# Side-chain choices for a minibinder against a BRCT domain-containing protein

Target, from the BRCT domain-containing protein of Ligilactobacillus salivarius: MTFKNKCVVFTGSLQSMLRKDAIEKINAAGGIVKNYVSRETDYLVIAPRQLDMFEEERKSKKQIAAEKINMNGGEIKIISEEKFLSMLK

Starting minibinder, 65 residues: SLKEEIIAAEKNLELTDEEDDEFYDLVMDLVEENEAASEYMKKVYDTNLSDEEFIKGFIEIAKSL

Structure prediction before any mutation:
Amino acid sequence: MTFKNKCVVFTGSLQSMLRKDAIEKINAAGGIVKNYVSRETDYLVIAPRQLDMFEEERKSKKQIAAEKINMNGGEIKIISEEKFLSMLK
Amino acid sequence: SLKEEIIAAEKNLELTDEEDDEFYDLVMDLVEENEAASEYMKKVYDTNLSDEEFIKGFIEIAKSL
Repeated sequence: MTFKNKCVVFTGSLQSMLRKDAIEKINAAGGIVKNYVSRETDYLVIAPRQLDMFEEERKSKKQIAAEKINMNGGEIKIISEEKFLSMLK
Repeated sequence: SLKEEIIAAEKNLELTDEEDDEFYDLVMDLVEENEAASEYMKKVYDTNLSDEEFIKGFIEIAKSL
């Protein structure tokens, strides 16, 4: 699997590697990474979020934005960190 | 306030992973309350902005409020 010509966005903190290292791997494969979700986004990678003891678990605003785009004809693939790592192989 | 928190990012545009998510959350809250921010977000959805353009664009909108 490859990220060639794909646009990737991260939300949360990757447990497996630094985000900088993931960006380098994606760039080496011919992909790009952005800090925001758009119609050009191919993958949104959801890593575990740091939750306060008192906060409710909720979707990140990036995930909500991606789902909204998908409801309007977009095709953003929302994937787990585990799936992301399998794609880097 | 919301606008003051967004403007504060101008001091250090090198956001950590957590600051990146927090900035995005603040921006989306502003988009819900402010027409100029909503219009700029439509541009974001339809164009291929750099991360710097995204961040600075919302900082400038917050400053204008």

The target's site includes a loop carrying Gly12 and Ser13, a stretch from Lys34 through Tyr36 to Arg39, and the positively charged helix residues Arg19, Lys61 and Lys62. The binder faces it with an acidic second helix, its third and fourth helices, and the loop joining those two.

All structures and outcomes here are predictions, with no binding experiments behind them. Each design is compared with the working design, the best so far, beginning with the starting sequence.

## E18K and N48F

Problem: Is the E18K/N48F design worth synthesizing for tighter binding?

Solution: No, it is predicted to bind far worse. Binder Glu18 originally grazes target Gln50, and binder Asn48 hydrogen-bonds to target Lys34. The edited binder cannot be placed reliably, so contacts cannot show which edit is responsible. Neither is kept.

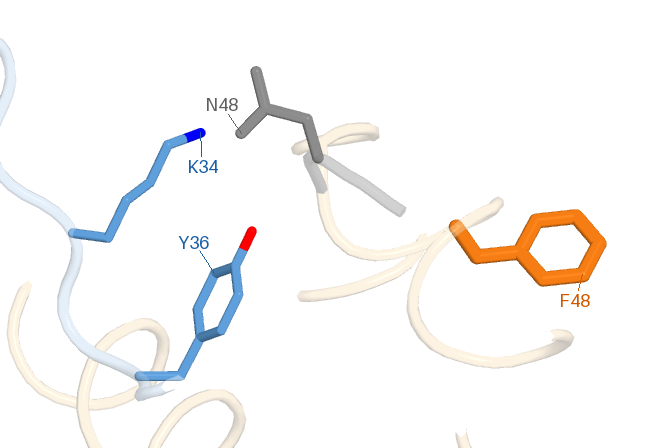
N48F, overlaid on the earlier pose near target Lys34 and Tyr36, with the old side chain gray, the new one orange and target residues blue. Dashes in these pictures mark polar contacts in a single prediction; the text counts only contacts that most of the models share.

## Y45L

Problem: Does Y45L hurt or help binding?

Solution: It is predicted to help greatly and enters the working design. In helix 3, Tyr45 rests against target Ile69 and shares a backbone hydrogen bond with target Arg39. Leucine instead lies against target Tyr36 and Ser38, and binder Asp17 gains a hydrogen bond to target Ser13. The smaller hydrophobic side chain may let the binder seat better.

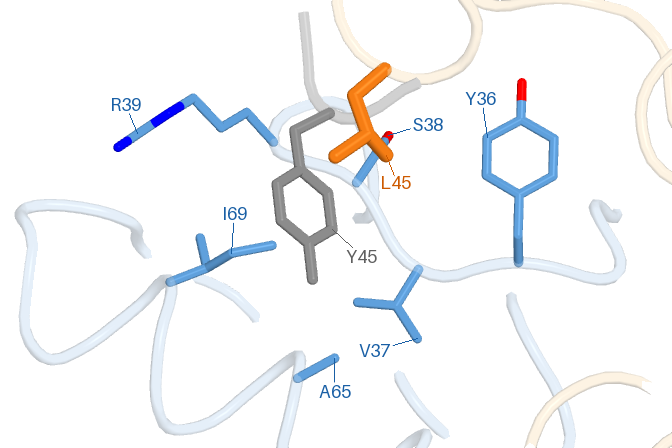
Y45L beside target Tyr36, Ser38, Arg39 and Ile69.

## Y24E

Problem: What would you expect Y24E to do to binding strength?

Solution: The prediction is a large weakening, so Tyr24 stays. From helix 2, its ring contacts target Tyr36, Lys61 and Lys62. Glutamate loses Lys61, and binder Asp17 and Asp21 lose their hydrogen bonds to target Ser13 and Thr11. Despite the nearby positive charges, this spot seems to prefer a ring against the lysines' hydrocarbon stems.

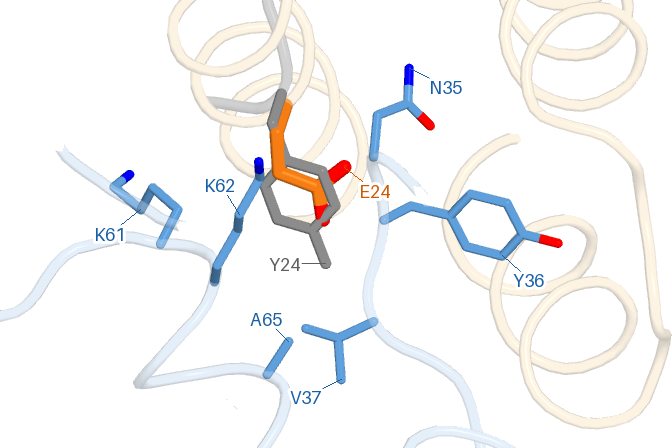
Y24E among target Tyr36, Lys61 and Lys62.

## D51S

Problem: For binding, is D51S an upgrade or a downgrade?

Solution: Neither; it is a predicted sideways move and is not adopted here. In helix 4, Asp51 touches target Lys34 and Asn35 and hydrogen-bonds to the latter's backbone. Serine adds hydrogen bonding to Asn35 but leaves Lys34, perhaps an even trade.

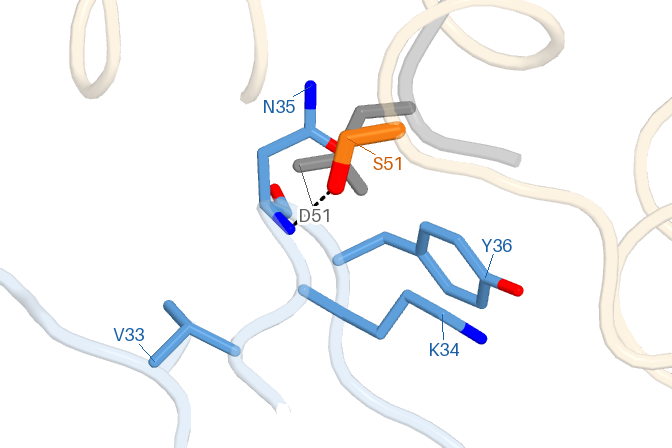
D51S next to target Lys34 and Asn35.

## E19D and Y24F

Problem: If tighter binding is the goal, is E19D/Y24F worth making?

Solution: No, its computed binding is far worse, and both edits are dropped. Binder position 19 has no lasting target contact with either residue. Phe24 keeps the ring's contacts and adds target Ala65, but binder Asp17 loses its hydrogen bond to target Ser13, and binder Leu45 leaves target Tyr36. This pair alone cannot assign blame.

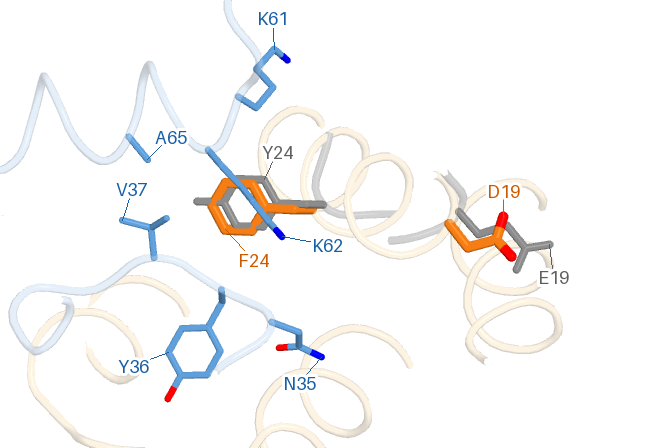
Y24F and E19D, with target Tyr36, Lys61, Lys62 and Ala65.

## T47G and D51S

Problem: Do T47G and D51S together hurt or help binding?

Solution: They help in the prediction, and both join the working design. In the binder's loop, Thr47 has no stable partner, whereas the Gly47 backbone hydrogen-bonds to target Lys34 and Tyr36. Ser51 again engages target Asn35. Binder Leu45 trades its packing for the backbone bond to target Arg39. Since D51S alone changes little, glycine probably supplies the gain, alone or with serine, perhaps by letting the loop approach closely.

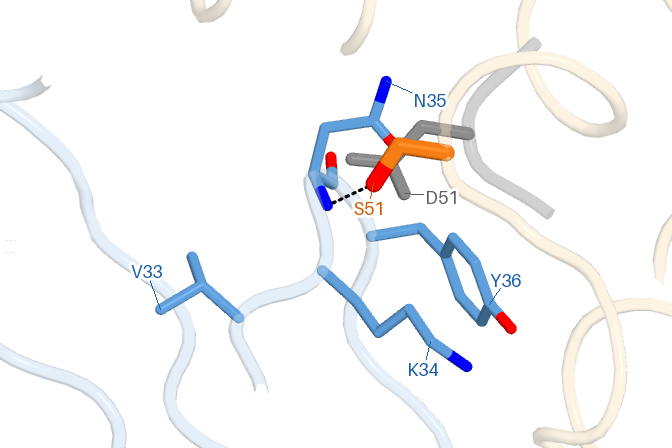
D51S alongside target Val33, Lys34, Asn35 and Tyr36.

## V44E and G47W

Problem: What, if anything, should V44E with G47W do to binding?

Solution: They are expected to weaken it sharply and are discarded. Binder Val44 leans on target Tyr36 and binder Gly47 bonds to target Lys34 and Tyr36, but neither replacement holds a contact. The binder's links to target Arg39 also go. Charge at a packing position, bulk in the loop, or both could be responsible.

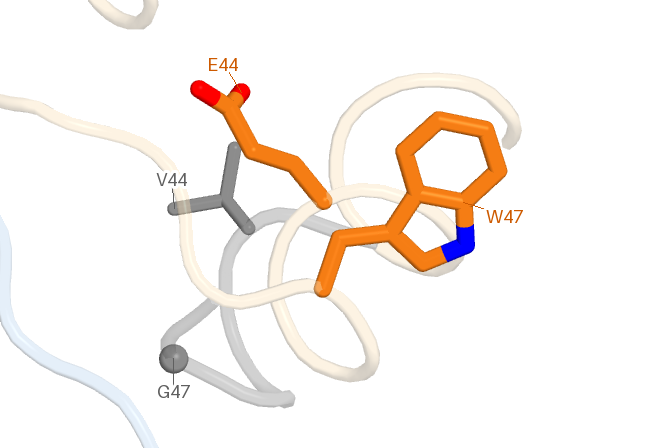
G47W and V44E, with the old binder overlaid on the new pose and no target residue near enough to draw.

## Y24F and S38A

Problem: Is Y24F/S38A a binding upgrade or downgrade?

Solution: Neither; modelled binding is about the same, and the working design stands. Phe24 retains target Tyr36, Lys61 and Lys62 and adds Ala65. Binder position 38, in helix 3, makes no persistent contact either way. The Tyr24 hydroxyl appears dispensable here, which casts suspicion on E19D in the earlier pair.

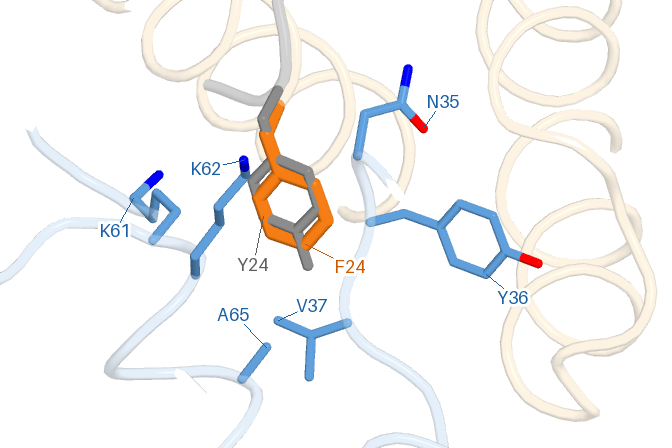
Y24F amid target Tyr36, Lys61, Lys62 and Ala65.

## F54N

Problem: Does F54N merit synthesis as a tighter binder?

Solution: No, predicted binding is far worse, so Phe54 stays. This helix 4 ring lies against target Asn35 and Tyr36. Asparagine hydrogen-bonds to Asn35 and still touches Tyr36, but binder Gly47 and Leu49 lose their hold on that tyrosine. The large hydrophobic ring may brace the neighbouring loop.

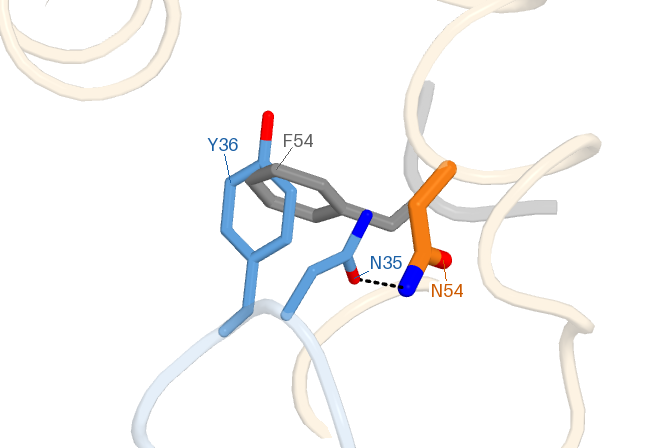
F54N facing target Asn35 and Tyr36.

## Y24F and G47S

Problem: Does Y24F with G47S hurt or help binding?

Solution: Neither, by prediction, and the pair is not kept. Phe24 again adds target Ala65. Ser47 gives up glycine's backbone bonds, while binder Asn48 picks up a hydrogen bond to target Lys34. The loop seems able to compensate when residue 47 stays small.

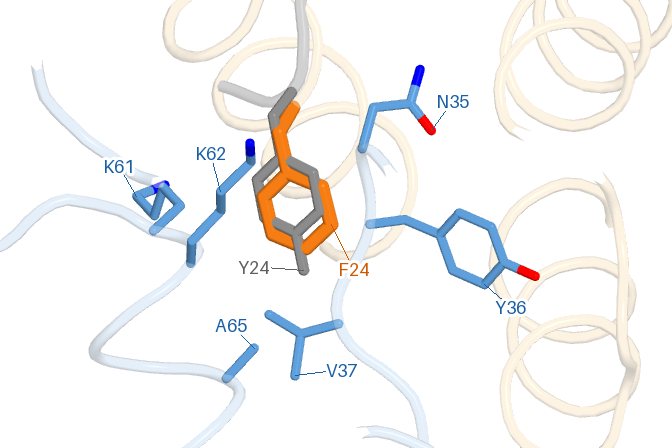
Y24F near target Tyr36, Lys61, Lys62 and Ala65.

## Y24Q and N48L

Problem: How would you expect Y24Q and N48L to affect binding?

Solution: They are predicted to weaken it and are left out. Gln24 keeps target Lys61 and Lys62 but loses Tyr36, while binder residue 48 only brushes the target before and after. The missing ring is the likelier cause, though the edits are not separated.

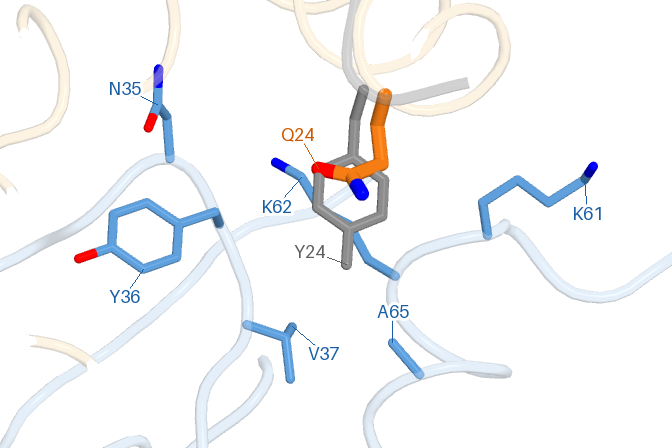
Y24Q with target Tyr36, Lys61 and Lys62.

## D46T

Problem: For binding, is D46T an upgrade or a downgrade?

Solution: It is a predicted upgrade and enters the working design. Asp46, at the end of helix 3, forms a salt bridge with target Arg39, whereas threonine only skims target Arg39 and Glu40. The contacts do not explain the gain.

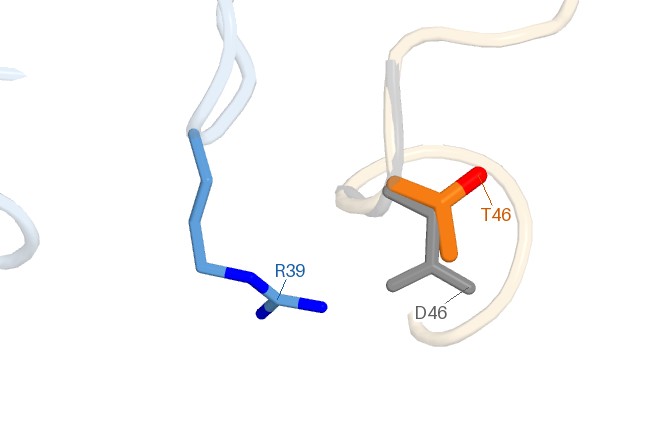
D46T beside target Arg39.

## Y24H

Problem: Is Y24H worth synthesizing for a tighter complex?

Solution: No, it is expected to bind worse, so tyrosine stays. Histidine keeps target Tyr36 and Lys62 but loses Lys61. Its smaller, more polar ring probably fills the space less well, despite a new salt bridge from binder Asp21 to target Arg49.

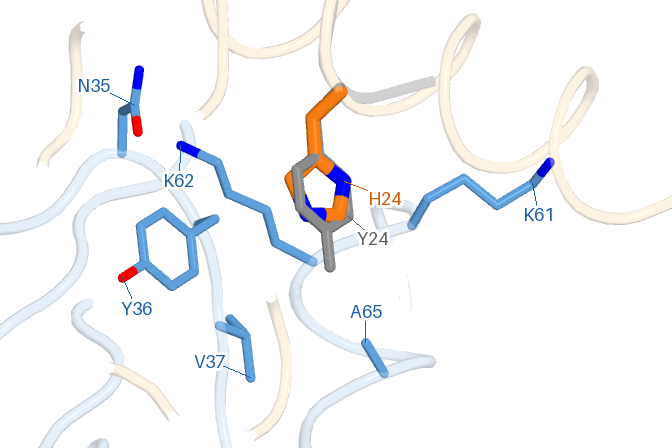
Y24H among target Tyr36, Lys61 and Lys62.

## D25E and G47I

Problem: Do D25E and G47I hurt or help binding?

Solution: They hurt computed binding and are dropped. In helix 2, Glu25 keeps aspartate's contact with target Lys61 and adds a salt bridge to target Arg58. Ile47 loses the backbone bonds to target Lys34 and Tyr36, and binder Leu45 loses its bond to target Arg39. A branched residue may crowd the loop, but neither edit is tested alone.

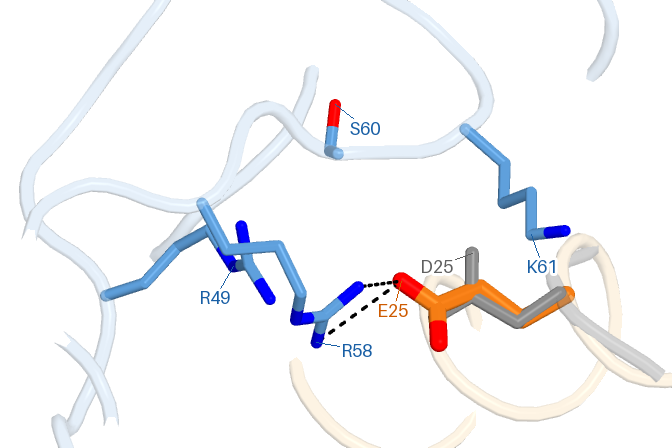
D25E near target Arg49, Arg58 and Lys61.

## L45W

Problem: What, if anything, would L45W do to binding strength?

Solution: It is predicted to weaken binding, so leucine stays. Tryptophan preserves the backbone bond to target Arg39 and adds packing against target Val37, Ser38, Ala65 and Ile69. Tyrosine also reaches Ile69 and trails leucine, suggesting that large aromatics fit poorly here despite their reach.

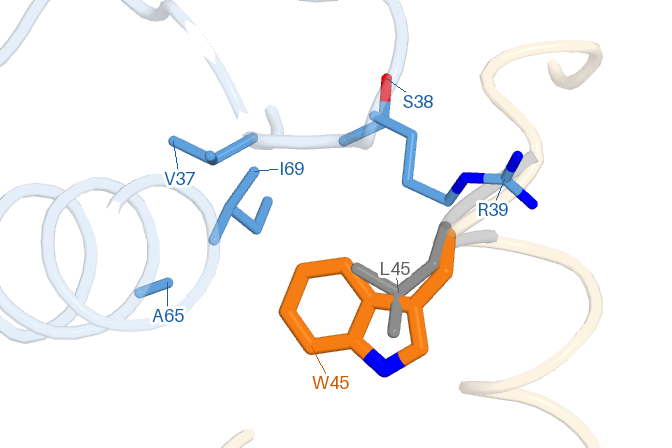
L45W with target Val37, Ser38, Arg39, Ala65 and Ile69.

## S51N

Problem: Is S51N a binding upgrade or downgrade?

Solution: It is a modelled downgrade and is not kept. Asparagine bonds to the backbone of target Val33 and Asn35 but lacks serine's other hydrogen bonds to Asn35, and binder Gly47 lets go of target Lys34. The longer side chain may shift the loop, although similarly sized aspartate matches serine in an earlier design.

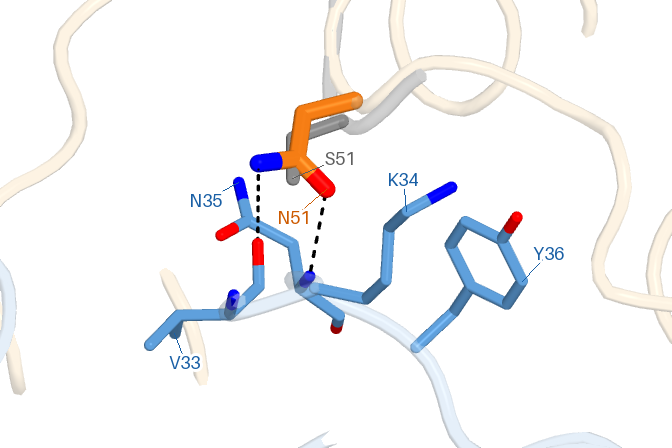
S51N against target Val33, Lys34 and Asn35.

## E18T

Problem: Is E18T worth making for tighter binding?

Solution: Probably not; predicted binding looks unchanged, and Glu18 stays. Glutamate only grazes target Gln50 from helix 2, and threonine has no regular contact, so the position seems peripheral.

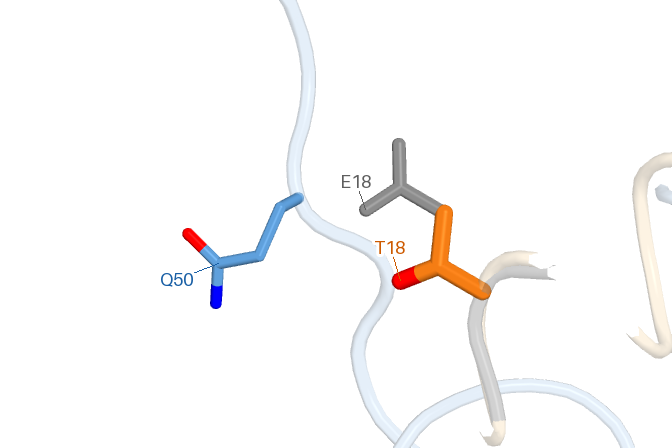
E18T near target Gln50.

## D20E and Y24F

Problem: Does D20E with Y24F hurt or help binding?

Solution: The pair is predicted to hurt greatly and is discarded. Binder Asp20 forms salt bridges with target Arg19 and Lys62, while glutamate loses Lys62 and touches target Asn35. Binder Asp17 and Asp21 also lose their hydrogen bonds to target Ser13 and Thr11. Phe24 adds target Ala65 just as it does in the neutral pairs, so the longer acid is the likelier culprit, though unproven.

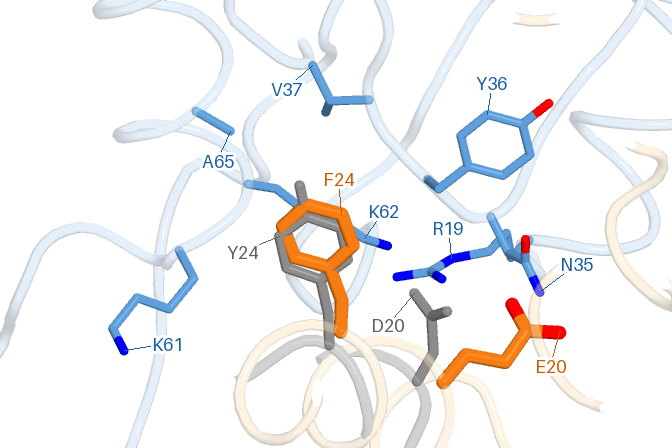
Y24F and D20E among target Arg19, Asn35, Tyr36 and Lys62.

## The final design and the target's preferences

The best design carries Y45L, D46T, T47G and D51S. It is predicted to bind far better than the start, with a confidently modelled interface.

Final sequence: SLKEEIIAAEKNLELTDEEDDEFYDLVMDLVEENEAASEYMKKVLTGNLSSEEFIKGFIEIAKSL

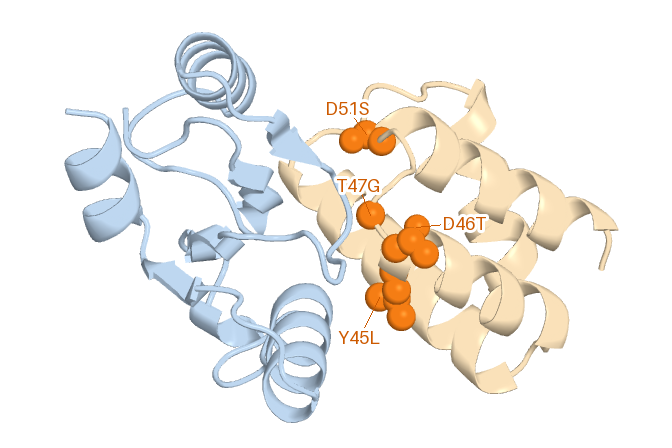
The whole final complex, with the target pale blue, the binder pale orange and side chains that differ from the start as orange spheres.

The predictions favor an acidic helix 2, with binder Asp17, Asp20, Asp21 and Asp29 pairing with target Arg19, Lys62 and Lys61, and Asp17 and Asp21 also bonding to target Ser13 and Thr11. They favor surrounding target Tyr36 with binder Val44, Leu49, Phe54 and a six-membered aromatic ring at 24, where tyrosine is the safest choice. Along the target's Lys34 to Arg39 stretch, backbone hydrogen bonds carry much of the interface, and the preferred binder residues are leucine at 45, threonine at 46, a small residue such as glycine at 47 and serine at 51.

The predictions disfavor glutamate or histidine at binder position 24, large aromatics at 45, and asparagine at 51 or 54. Paired edits also caution, less firmly, against glutamine at 24, a longer acid at 20, charge at 44 and bulk at 47. An extra salt bridge or more packing does not by itself mean better predicted binding.